Antibody Fv substitutions against a Hymenobacter DUF4296 protein

A tryptophan set in a helix, with an arginine beside it and a glutamate in the loop just beyond, is the most distinctive residue of the site considered here. The target is a DUF4296 domain-containing protein from Hymenobacter, and the binder is an antibody Fv. Every structure and effect on binding described here comes from computation, and none from experiment.

Target sequence: MKKFSFRVTMWVGALALLVTACQKADDIAPPRQLIPRDKMVSLLMELHTLEARTDAAGLPIDSARALFHEAQKNLYWRYEVNDSSFRQSYRYYAVHDKDLDEIYAQVVDSLALREVQLQAANAASAGTPAPTPPPPRN

Starting design: VH: QVQLQESGPGLVKPSQTLSLTCSFSGFSLSTSGNSVGWIRQPSGKGLEWLAHILSDGDEAYNPSLKSRLTISKDTSKNQVSLKITSVTAADTAVYFCAHSTLEVNAFAYWGQGTLVTVSS VL: DIQMTQSTSSLSASVGDRVTITCRASQSVIFSLNWYQQKPGKAVKLLIYYASNLHSGVPSRFSGSGSGTDYTLTISSLQQEDFATYFCQQSVVKPWTFGQGTKLEIK

This is the structural model for those sequences.
Amino acid sequence: MKKFSFRVTMWVGALALLVTACQKADDIAPPRQLIPRDKMVSLLMELHTLEARTDAAGLPIDSARALFHEAQKNLYWRYEVNDSSFRQSYRYYAVHDKDLDEIYAQVVDSLALREVQLQAANAASAGTPAPTPPPPRN
Amino acid sequence: QVQLQESGPGLVKPSQTLSLTCSFSGFSLSTSGNSVGWIRQPSGKGLEWLAHILSDGDEAYNPSLKSRLTISKDTSKNQVSLKITSVTAADTAVYFCAHSTLEVNAFAYWGQGTLVTVSS
Amino acid sequence: DIQMTQSTSSLSASVGDRVTITCRASQSVIFSLNWYQQKPGKAVKLLIYYASNLHSGVPSRFSGSGSGTDYTLTISSLQQEDFATYFCQQSVVKPWTFGQGTKLEIK
């Protein structure tokens, strides 16, 4: 929770600077390629997980940024989105009432559930496998 | 219930175009997040990813073969096709199609494979 | 491209043994590492996805572990039906790439 809160703030802070000129939330039309809420929740879960995994890899900062960038391109491709549609959708949800807050509440809840399920799966395989830490849930 | 089946010519002469069809059931390429990939395996060797097509029609190709590959889909028939131009003996392999989803992000279900031999 | 290497091409073991198969990536694949089983004349079967998640219908004697560039597949008590070739595969970046395989022979 705390680590996701810091990362959520960093992501939101960067995108919020892009939308500060748009004070008329009700007047902003949805983008043509608006990412639906459920897909936006899933995509944000994967982006935050990818960032956490990349940070944990112990790479020099430039190498970590390059790996994240390439993995992010693959993720956008799998989700059938692009950088423009993501940025426009994020901006739209950020300026509309509680939309982004509700999306992130689902993201946080879903990541917490994935972590519990991963820990339960590791306990169920309790022939006590190698002491490698379980991966973060994706 | 997910099933995939490859069909192909069996034998192809060098320099010709190899055409393969994947027929599948238990999922639809009209549903976002579903995709089909093609993988090949030369006799006694490893697996090589060739191409991938998403439900929105977006395509990806192995760069080492990109100029010779074309992947396409017919969503209404639940089929995906792969063409390989200008084949050589190096293209002799078993060809598989496989289903992937966002949740698994792997080739979760595979066809049985179809052998294609390139021989003069 | 990320190259996947399985340093052991062939491995012999007896029924009941604990077997480990290793896979090394040329750069970190950050847990986006999958394991497959191939038997002659059969469709390839997904065993493990995301390094450690057991795919539906796979026996619990199979497990995956690892991080970064180094991953392992473990069979805790080898069975007769586990005679097969095992492949690792990364799905973090395109092109998705496979290891060359480890053939497990049962003695």
């Amino acid at each position: 929770m705390k680590k996701f809160s810091f990362r959520v703030t960093m992501w939101v802070g960067a995108l919020a600077l892009l939308v500060t000129a748009c004070q008329k939330a009700d007047d902003i039309a949805p983008p043509r390629q608006l990412i639906p809420r459920d897909k936006m929740v899933s995509l944000l879960m994967e982006l935050h997980t990818l960032e956490a995994r990349t940070d944990a890899a112990g790479l020099p900062i430039d190498s970590a940024r390059a790996l994240f960038h390439e993995a992010q391109k693959n993720l956008y491709w799998r989700y059938e989105v692009n950088d423009s549609s993501f940025r426009q959708s994020y901006r739209y949800y950020a300026v509309h009432d509680k939309d982004l807050d509700e999306i992130y509440a689902q993201v946080v809840d879903s990541l917490a559930l994935r972590e519990v399920q991963l820990q339960a799966a590791n306990a169920a395989s309790a022939g006590t496998p190698a002491p490698t830490p379980p991966p973060p849930r994706n | 219930q997910v099933q995939l089946q490859e069909s192909g010519p069996g034998l192809v002469k060098p320099s010709q175009t190899l055409s393969l069809t994947c027929s599948f059931s238990g999922f639809s390429l009209s549903t976002s997040g579903n995709s089909v990939g093609w993988i090949r395996q030369p006799s006694g060797k490893g697996l090589e990813w060739l191409a991938h097509i998403l439900s929105d029609g977006d395509e990806a190709y192995n760069p080492s073969l990109k100029s010779r590959l074309t992947i396409s889909k017919d969503t209404s028939k639940n089929q995906v096709s792969l063409k390989i131009t200008s084949v050589t003996a190096a293209d002799t392999a078993v060809y598989f199609c496989a289903h992937s989803t966002l949740e698994v992000n792997a080739f979760a279900y595979w066809g049985q494979g179809t052998l294609v031999t390139v021989s003069s | 491209d990320i190259q996947m290497t399985q340093s052991t091409s062939s491995l012999s073991a007896s029924v009941g043994d604990r077997v480990t198969i290793t896979c090394r990536a040329s750069q970190s694949v950050i847990f986006s590492l999958n394991w497959y089983q191939q038997k002659p004349g059969k469709a390839v079967k997904l065993l493990i996805y995301y390094a450690s998640n057991l795919h539906s219908g796979v026996p619990s004697r199979f497990s995956g572990s690892g991080s970064g560039t180094d991953y392992t597949l473990t069979i805790s008590s080898l069975q007769q039906e586990d005679f097969a070739t095992y492949f690792c595969q990364q799905s973090v970046v395109k092109p998705w790439t496979f290891g060359q395989g480890t053939k497990l022979e049962i003695k």

Binder residues are marked HC (heavy chain) or LC (light chain) and numbered sequentially along each chain, without an antibody numbering scheme. Unmarked residues belong to the target. Each candidate is made from, and compared with, the best design so far, called the incumbent.

The first candidate carries HC Asp56Asn in CDR-H2. The aspartate's contacts are unknown, since the starting design cannot be placed reliably on the target. The substitution is predicted to strengthen binding greatly and is kept. The asparagine rests against Glu80 and forms a backbone hydrogen bond with it. Replacing a carboxylate with a neutral amide of similar size probably relieves repulsion between two acids.

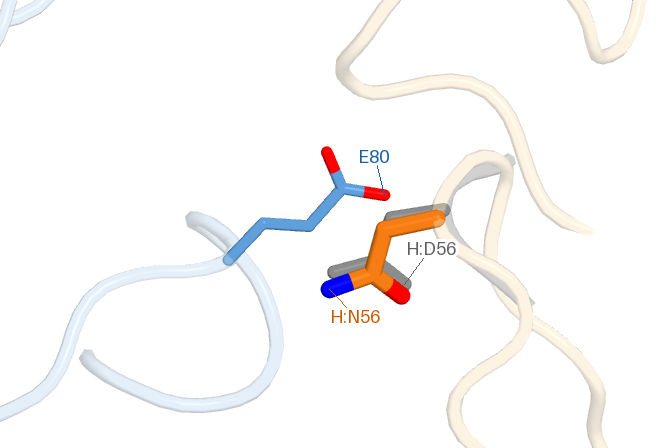
HC Asp56Asn beside Glu80, with the old side chain in gray, the new one in orange and the target in blue. Each close-up shows one of several predicted models, with close polar atoms joined by dashes; the text counts only contacts that most of the models share.

HC Ala60Lys lengthens a CDR-H2 side chain that lies against Trp77. This candidate comes out behind in the prediction. The lysine still touches Trp77, and LC Ile30 gains contact with Arg53, but LC Trp96 loses contact with Trp77. A long, charged side chain may disturb the packing around the target's indole ring.

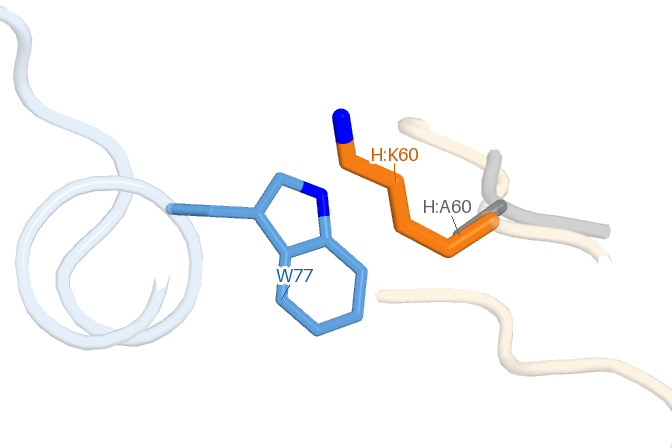
HC Ala60Lys beside Trp77.

HC Asn56His alters the residue bonded to Glu80, while LC Ser28Thr alters a CDR-L1 residue that grazes Ala57 and Leu67. The pair is computed to be strongly unfavorable. No dependable complex emerges, so contacts cannot explain the result. Histidine may fit poorly beside Glu80, but neither substitution is tested alone.

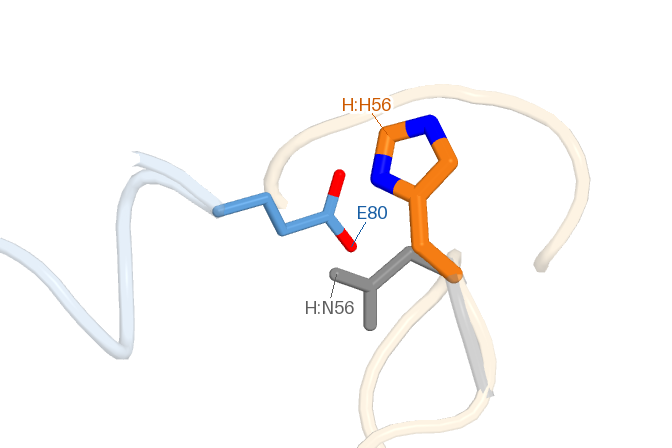
HC Asn56His overlaid on the incumbent's pose, with Glu80.

The next candidate combines HC His52Phe, at a CDR-H2 contact with Trp77, and HC Asn105Glu, where CDR-H3 touches and hydrogen-bonds to Arg78. By the model, it is less likely to bind. The phenylalanine reaches both Trp77 and Arg78, the glutamate forms a salt bridge with Arg78, and LC Ile30 meets Arg53. However, HC Leu54 parts from Glu80, and HC Leu102 loses its backbone hydrogen bond to Arg78. The new ion pair may not repay the cost of taking a charge out of water.

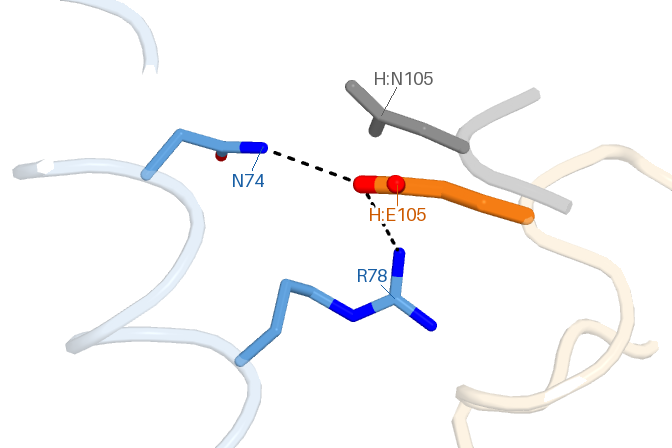
HC Asn105Glu with Asn74 and Arg78.

HC Ala60Leu puts a larger hydrophobic residue in place of the alanine against Trp77. It is predicted to weaken binding. Leucine touches the same tryptophan and adds no other contact. Since lysine also falls behind here, limited room is a likelier cause than charge.

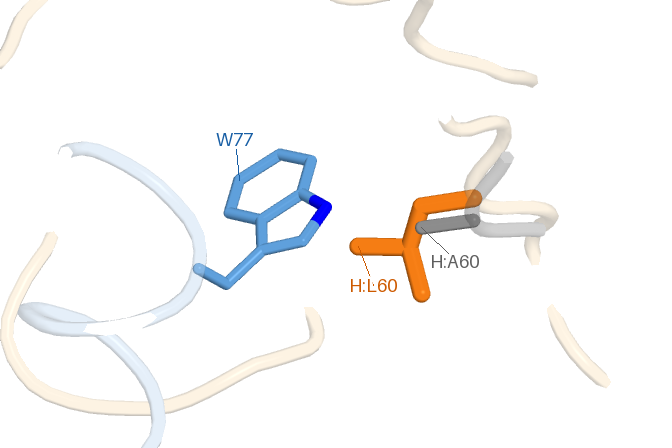
HC Ala60Leu beside Trp77.

HC Asn105Trp replaces the amide bonded to Arg78, and LC Ile30Leu reshapes a CDR-L1 side chain resting on Leu67. This candidate comes out ahead in the prediction, and both substitutions are carried forward. The tryptophan gives up the hydrogen bond but lies against Trp77 and Arg78, while the leucine spans Arg53 and Leu67. LC Val92 gains a backbone hydrogen bond to Asn74. Lost are the hydrogen bonds of HC Ser32 to Lys39 and HC Leu102 to Arg78, and the contact of HC Leu54 with Glu80. Broader packing plausibly outweighs these losses, though the credit cannot be divided.

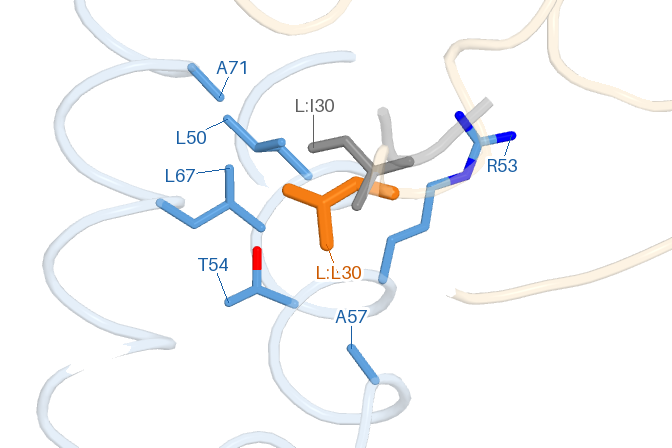
LC Ile30Leu among Leu50, Arg53, Thr54, Ala57, Leu67 and Ala71.

HC Asp58Tyr, at a CDR-H2 contact with Trp77, is paired with LC Leu30Glu, at the contact with Arg53 and Leu67. The candidate scores far below the incumbent in the model, which finds no reliable placement for it. Burying a carboxylate against a largely nonpolar patch could be costly even with Arg53 nearby, although the bulky tyrosine may also contribute.

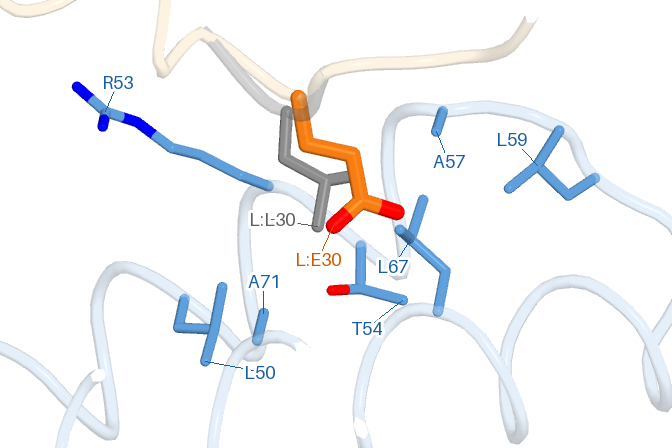
LC Leu30Glu overlaid on the incumbent's pose, with target residues including Leu50, Arg53, Leu59 and Leu67.

HC Glu59Thr changes a CDR-H2 residue that only brushes Trp77, and LC Ser32Tyr changes a CDR-L1 residue with no consistent target contact. Together they are computed to be favorable, and this candidate becomes the incumbent. The threonine remains peripheral, whereas the tyrosine reaches Leu50. HC Ser32 regains its hydrogen bond to Lys39, LC Leu30 adds a backbone hydrogen bond to Arg53, and HC Asp58 leaves Trp77. The aromatic ring may fill a gap that serine cannot, but removing a negative charge from CDR-H2 could matter too.

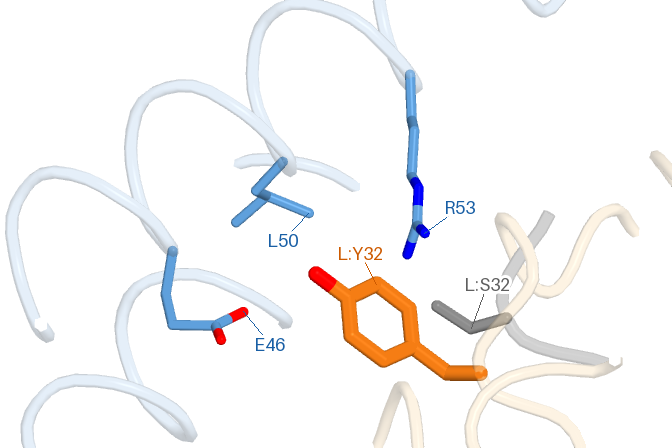
LC Ser32Tyr with Glu46, Leu50 and Arg53.

In CDR-L3, LC Val92Ile and LC Lys94Ile are made together. The valine has a backbone hydrogen bond to Asn74, and the lysine hydrogen-bonds to Asn74 while lying along Trp77. The prediction puts this candidate behind. LC Ile92 keeps the backbone bond and adds contact with Leu67 and Ala71, but LC Ile94 merely skims Asn74. The shorter, branched side chain probably lacks the reach to replace the lysine.

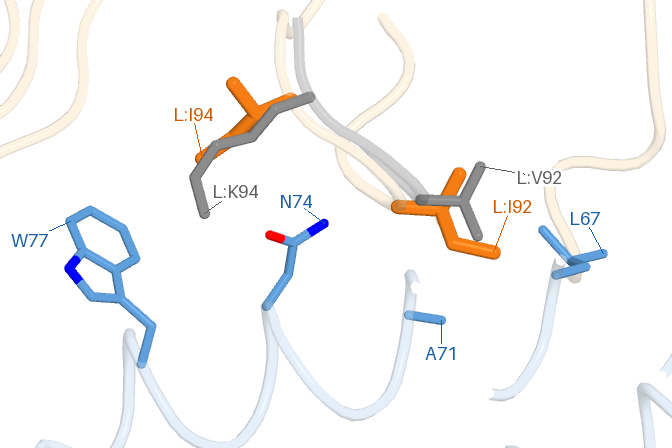
LC Val92Ile and LC Lys94Ile with Leu67, Ala71, Asn74 and Trp77.

LC Phe31Asp exchanges a CDR-L1 ring lying on Arg53 for an acid. Predicted binding is about unchanged, and the incumbent stays. The aspartate keeps the contact and forms a salt bridge with Arg53, suggesting that charge pairing and aromatic packing serve about equally here.

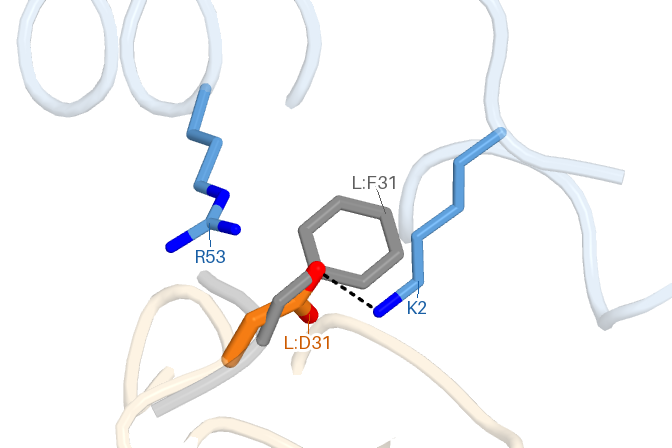
LC Phe31Asp with Lys2 and Arg53.

HC Ser32Asn alters a CDR-H1 residue hydrogen-bonded to Lys39 and Glu80. It comes with LC Leu30Glu, at a leucine that now contacts Arg53, Thr54 and Leu67. The model rates this candidate far less likely to bind and settles on no clear binding mode. Both candidates with glutamate at LC position 30 behave this way, which points to the charge, although each carries a second substitution.

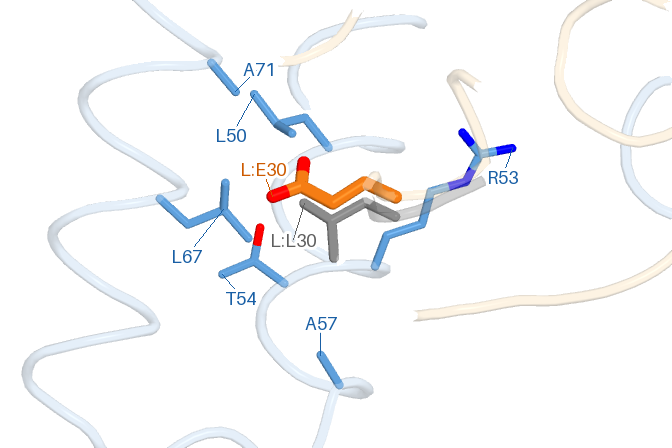
LC Leu30Glu overlaid on the incumbent's pose, with Leu50, Arg53, Thr54, Ala57, Leu67 and Ala71.

HC Gly33Glu adds a side chain where CDR-H1 just meets Glu80, and HC Ala60Ile enlarges the alanine against Trp77. These substitutions are predicted to weaken binding greatly. The complex is too uncertain for contacts to be assigned. Repulsion from Glu80 and crowding at Trp77 would each agree with earlier candidates.

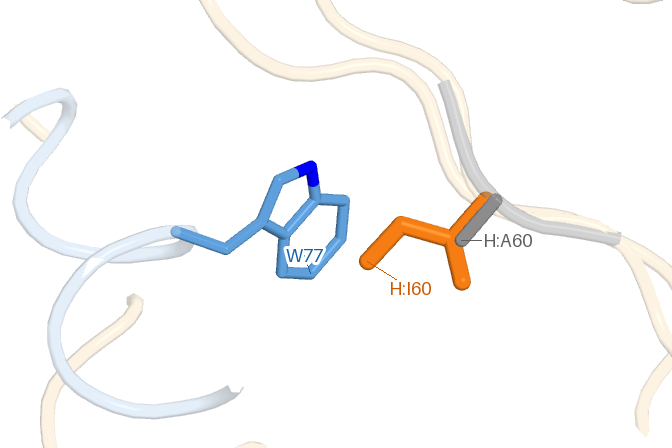
HC Ala60Ile overlaid on the incumbent's pose, with Trp77.

HC Asn56Tyr, at the Glu80 contact, is combined with LC Ser28Gly, at the fringe of Ala57 and Leu67. The result is computed to be unfavorable. The tyrosine preserves the packing and backbone hydrogen bond with Glu80, but neighboring HC Ser55 loses its own backbone bond to that residue. The glycine only grazes Leu67. The larger ring may shift CDR-H2, or the glycine may loosen CDR-L1.

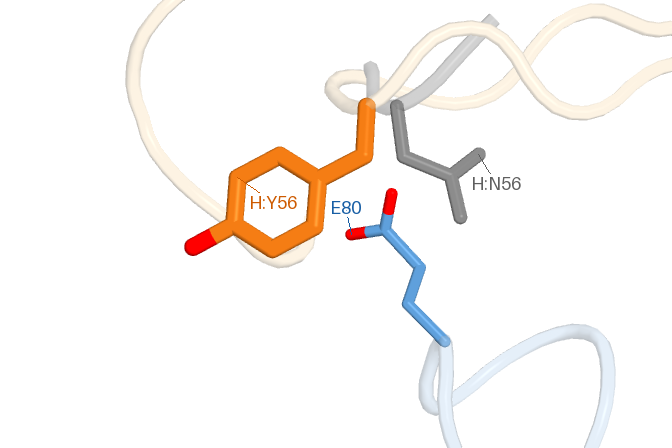
HC Asn56Tyr beside Glu80.

HC Ser32Val removes the hydroxyl from the residue bonded to Lys39 and Glu80. The candidate comes out roughly level in the prediction and is not adopted. Valine makes only glancing contact with either residue, so these hydrogen bonds seem to add little, perhaps because water can replace them.

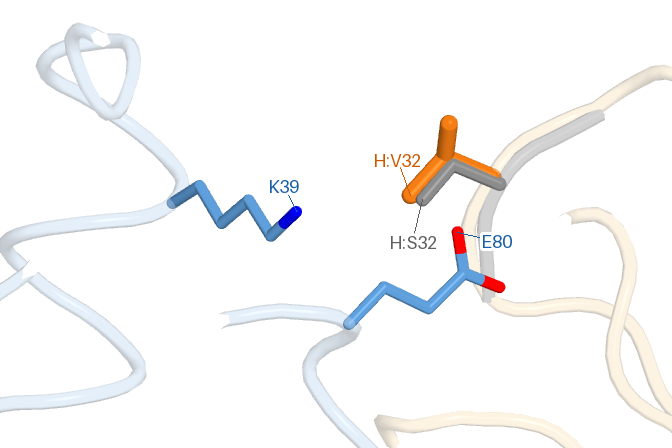
HC Ser32Val with Lys39 and Glu80.

HC Trp105Asn restores the starting residue at the contact with Trp77 and Arg78, while LC Lys94Met replaces the lysine that meets Asn74 and Trp77. Computed binding hardly changes, and the incumbent is retained. The asparagine again hydrogen-bonds to Arg78, and the methionine stays against Trp77 without bonding to Asn74. New backbone hydrogen bonds join HC Thr101 to Arg78 and LC Ser91 to Asn74, and LC Val93 reaches Ala71. These gains may offset what is lost, and HC Trp105 appears dispensable in this combination.

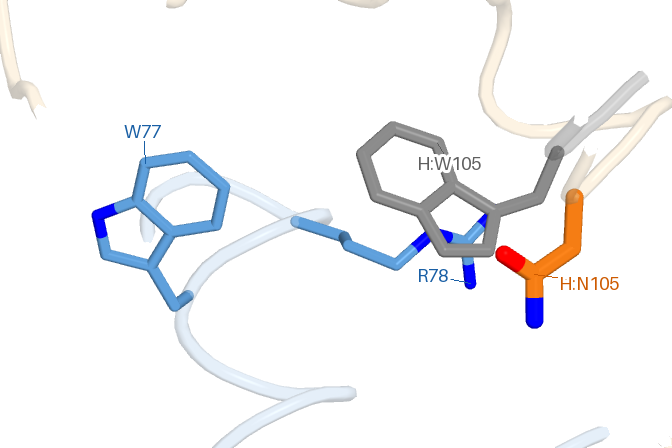
HC Trp105Asn with Trp77 and Arg78.

The best design overall carries HC Asp56Asn, HC Glu59Thr, HC Asn105Trp, LC Ile30Leu and LC Ser32Tyr. It scores far above the starting design in the prediction, and its interface is modelled with moderate confidence.

Final design: VH: QVQLQESGPGLVKPSQTLSLTCSFSGFSLSTSGNSVGWIRQPSGKGLEWLAHILSNGDTAYNPSLKSRLTISKDTSKNQVSLKITSVTAADTAVYFCAHSTLEVWAFAYWGQGTLVTVSS VL: DIQMTQSTSSLSASVGDRVTITCRASQSVLFYLNWYQQKPGKAVKLLIYYASNLHSGVPSRFSGSGSGTDYTLTISSLQQEDFATYFCQQSVVKPWTFGQGTKLEIK

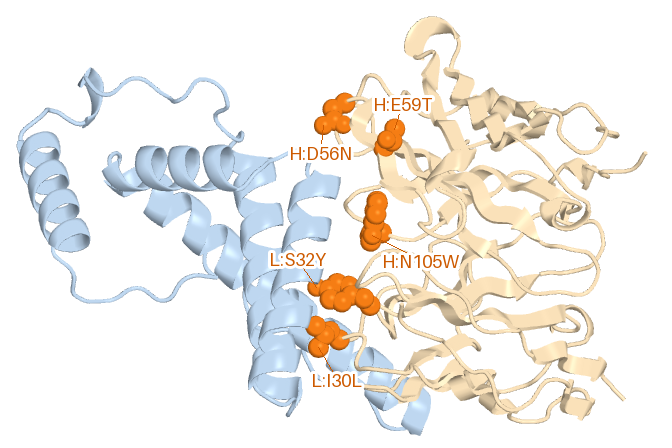
The final complex, with the target in pale blue, the binder in pale orange and side chains that differ from the start as orange spheres.

The predictions favor a binder whose heavy chain surrounds Trp77, Arg78 and Glu80 while its light chain covers the helical surface from Leu50 to Asn74. The clearest preference is for a compact, neutral amide at HC position 56, which holds Glu80 together with HC Leu54 and HC Ser55. Beside Trp77, they favor alanine at HC position 60 and, less certainly, a long, unbranched side chain at LC position 94. Arg78 accepts either aromatic packing or an amide hydrogen bond from HC position 105.

On the light chain, paired substitutions support leucine at position 30, against Arg53, Thr54 and Leu67, and tyrosine at position 32, against Leu50. LC position 31 tolerates a ring or an acid, and HC position 32 tolerates serine or valine. The predictions argue against acids facing Glu80 or at LC position 30, rings at HC position 56, and added bulk at HC position 60. Neither candidate with a new salt bridge comes out ahead, so close fit and the avoidance of repulsion appear to count for more than added charge pairs.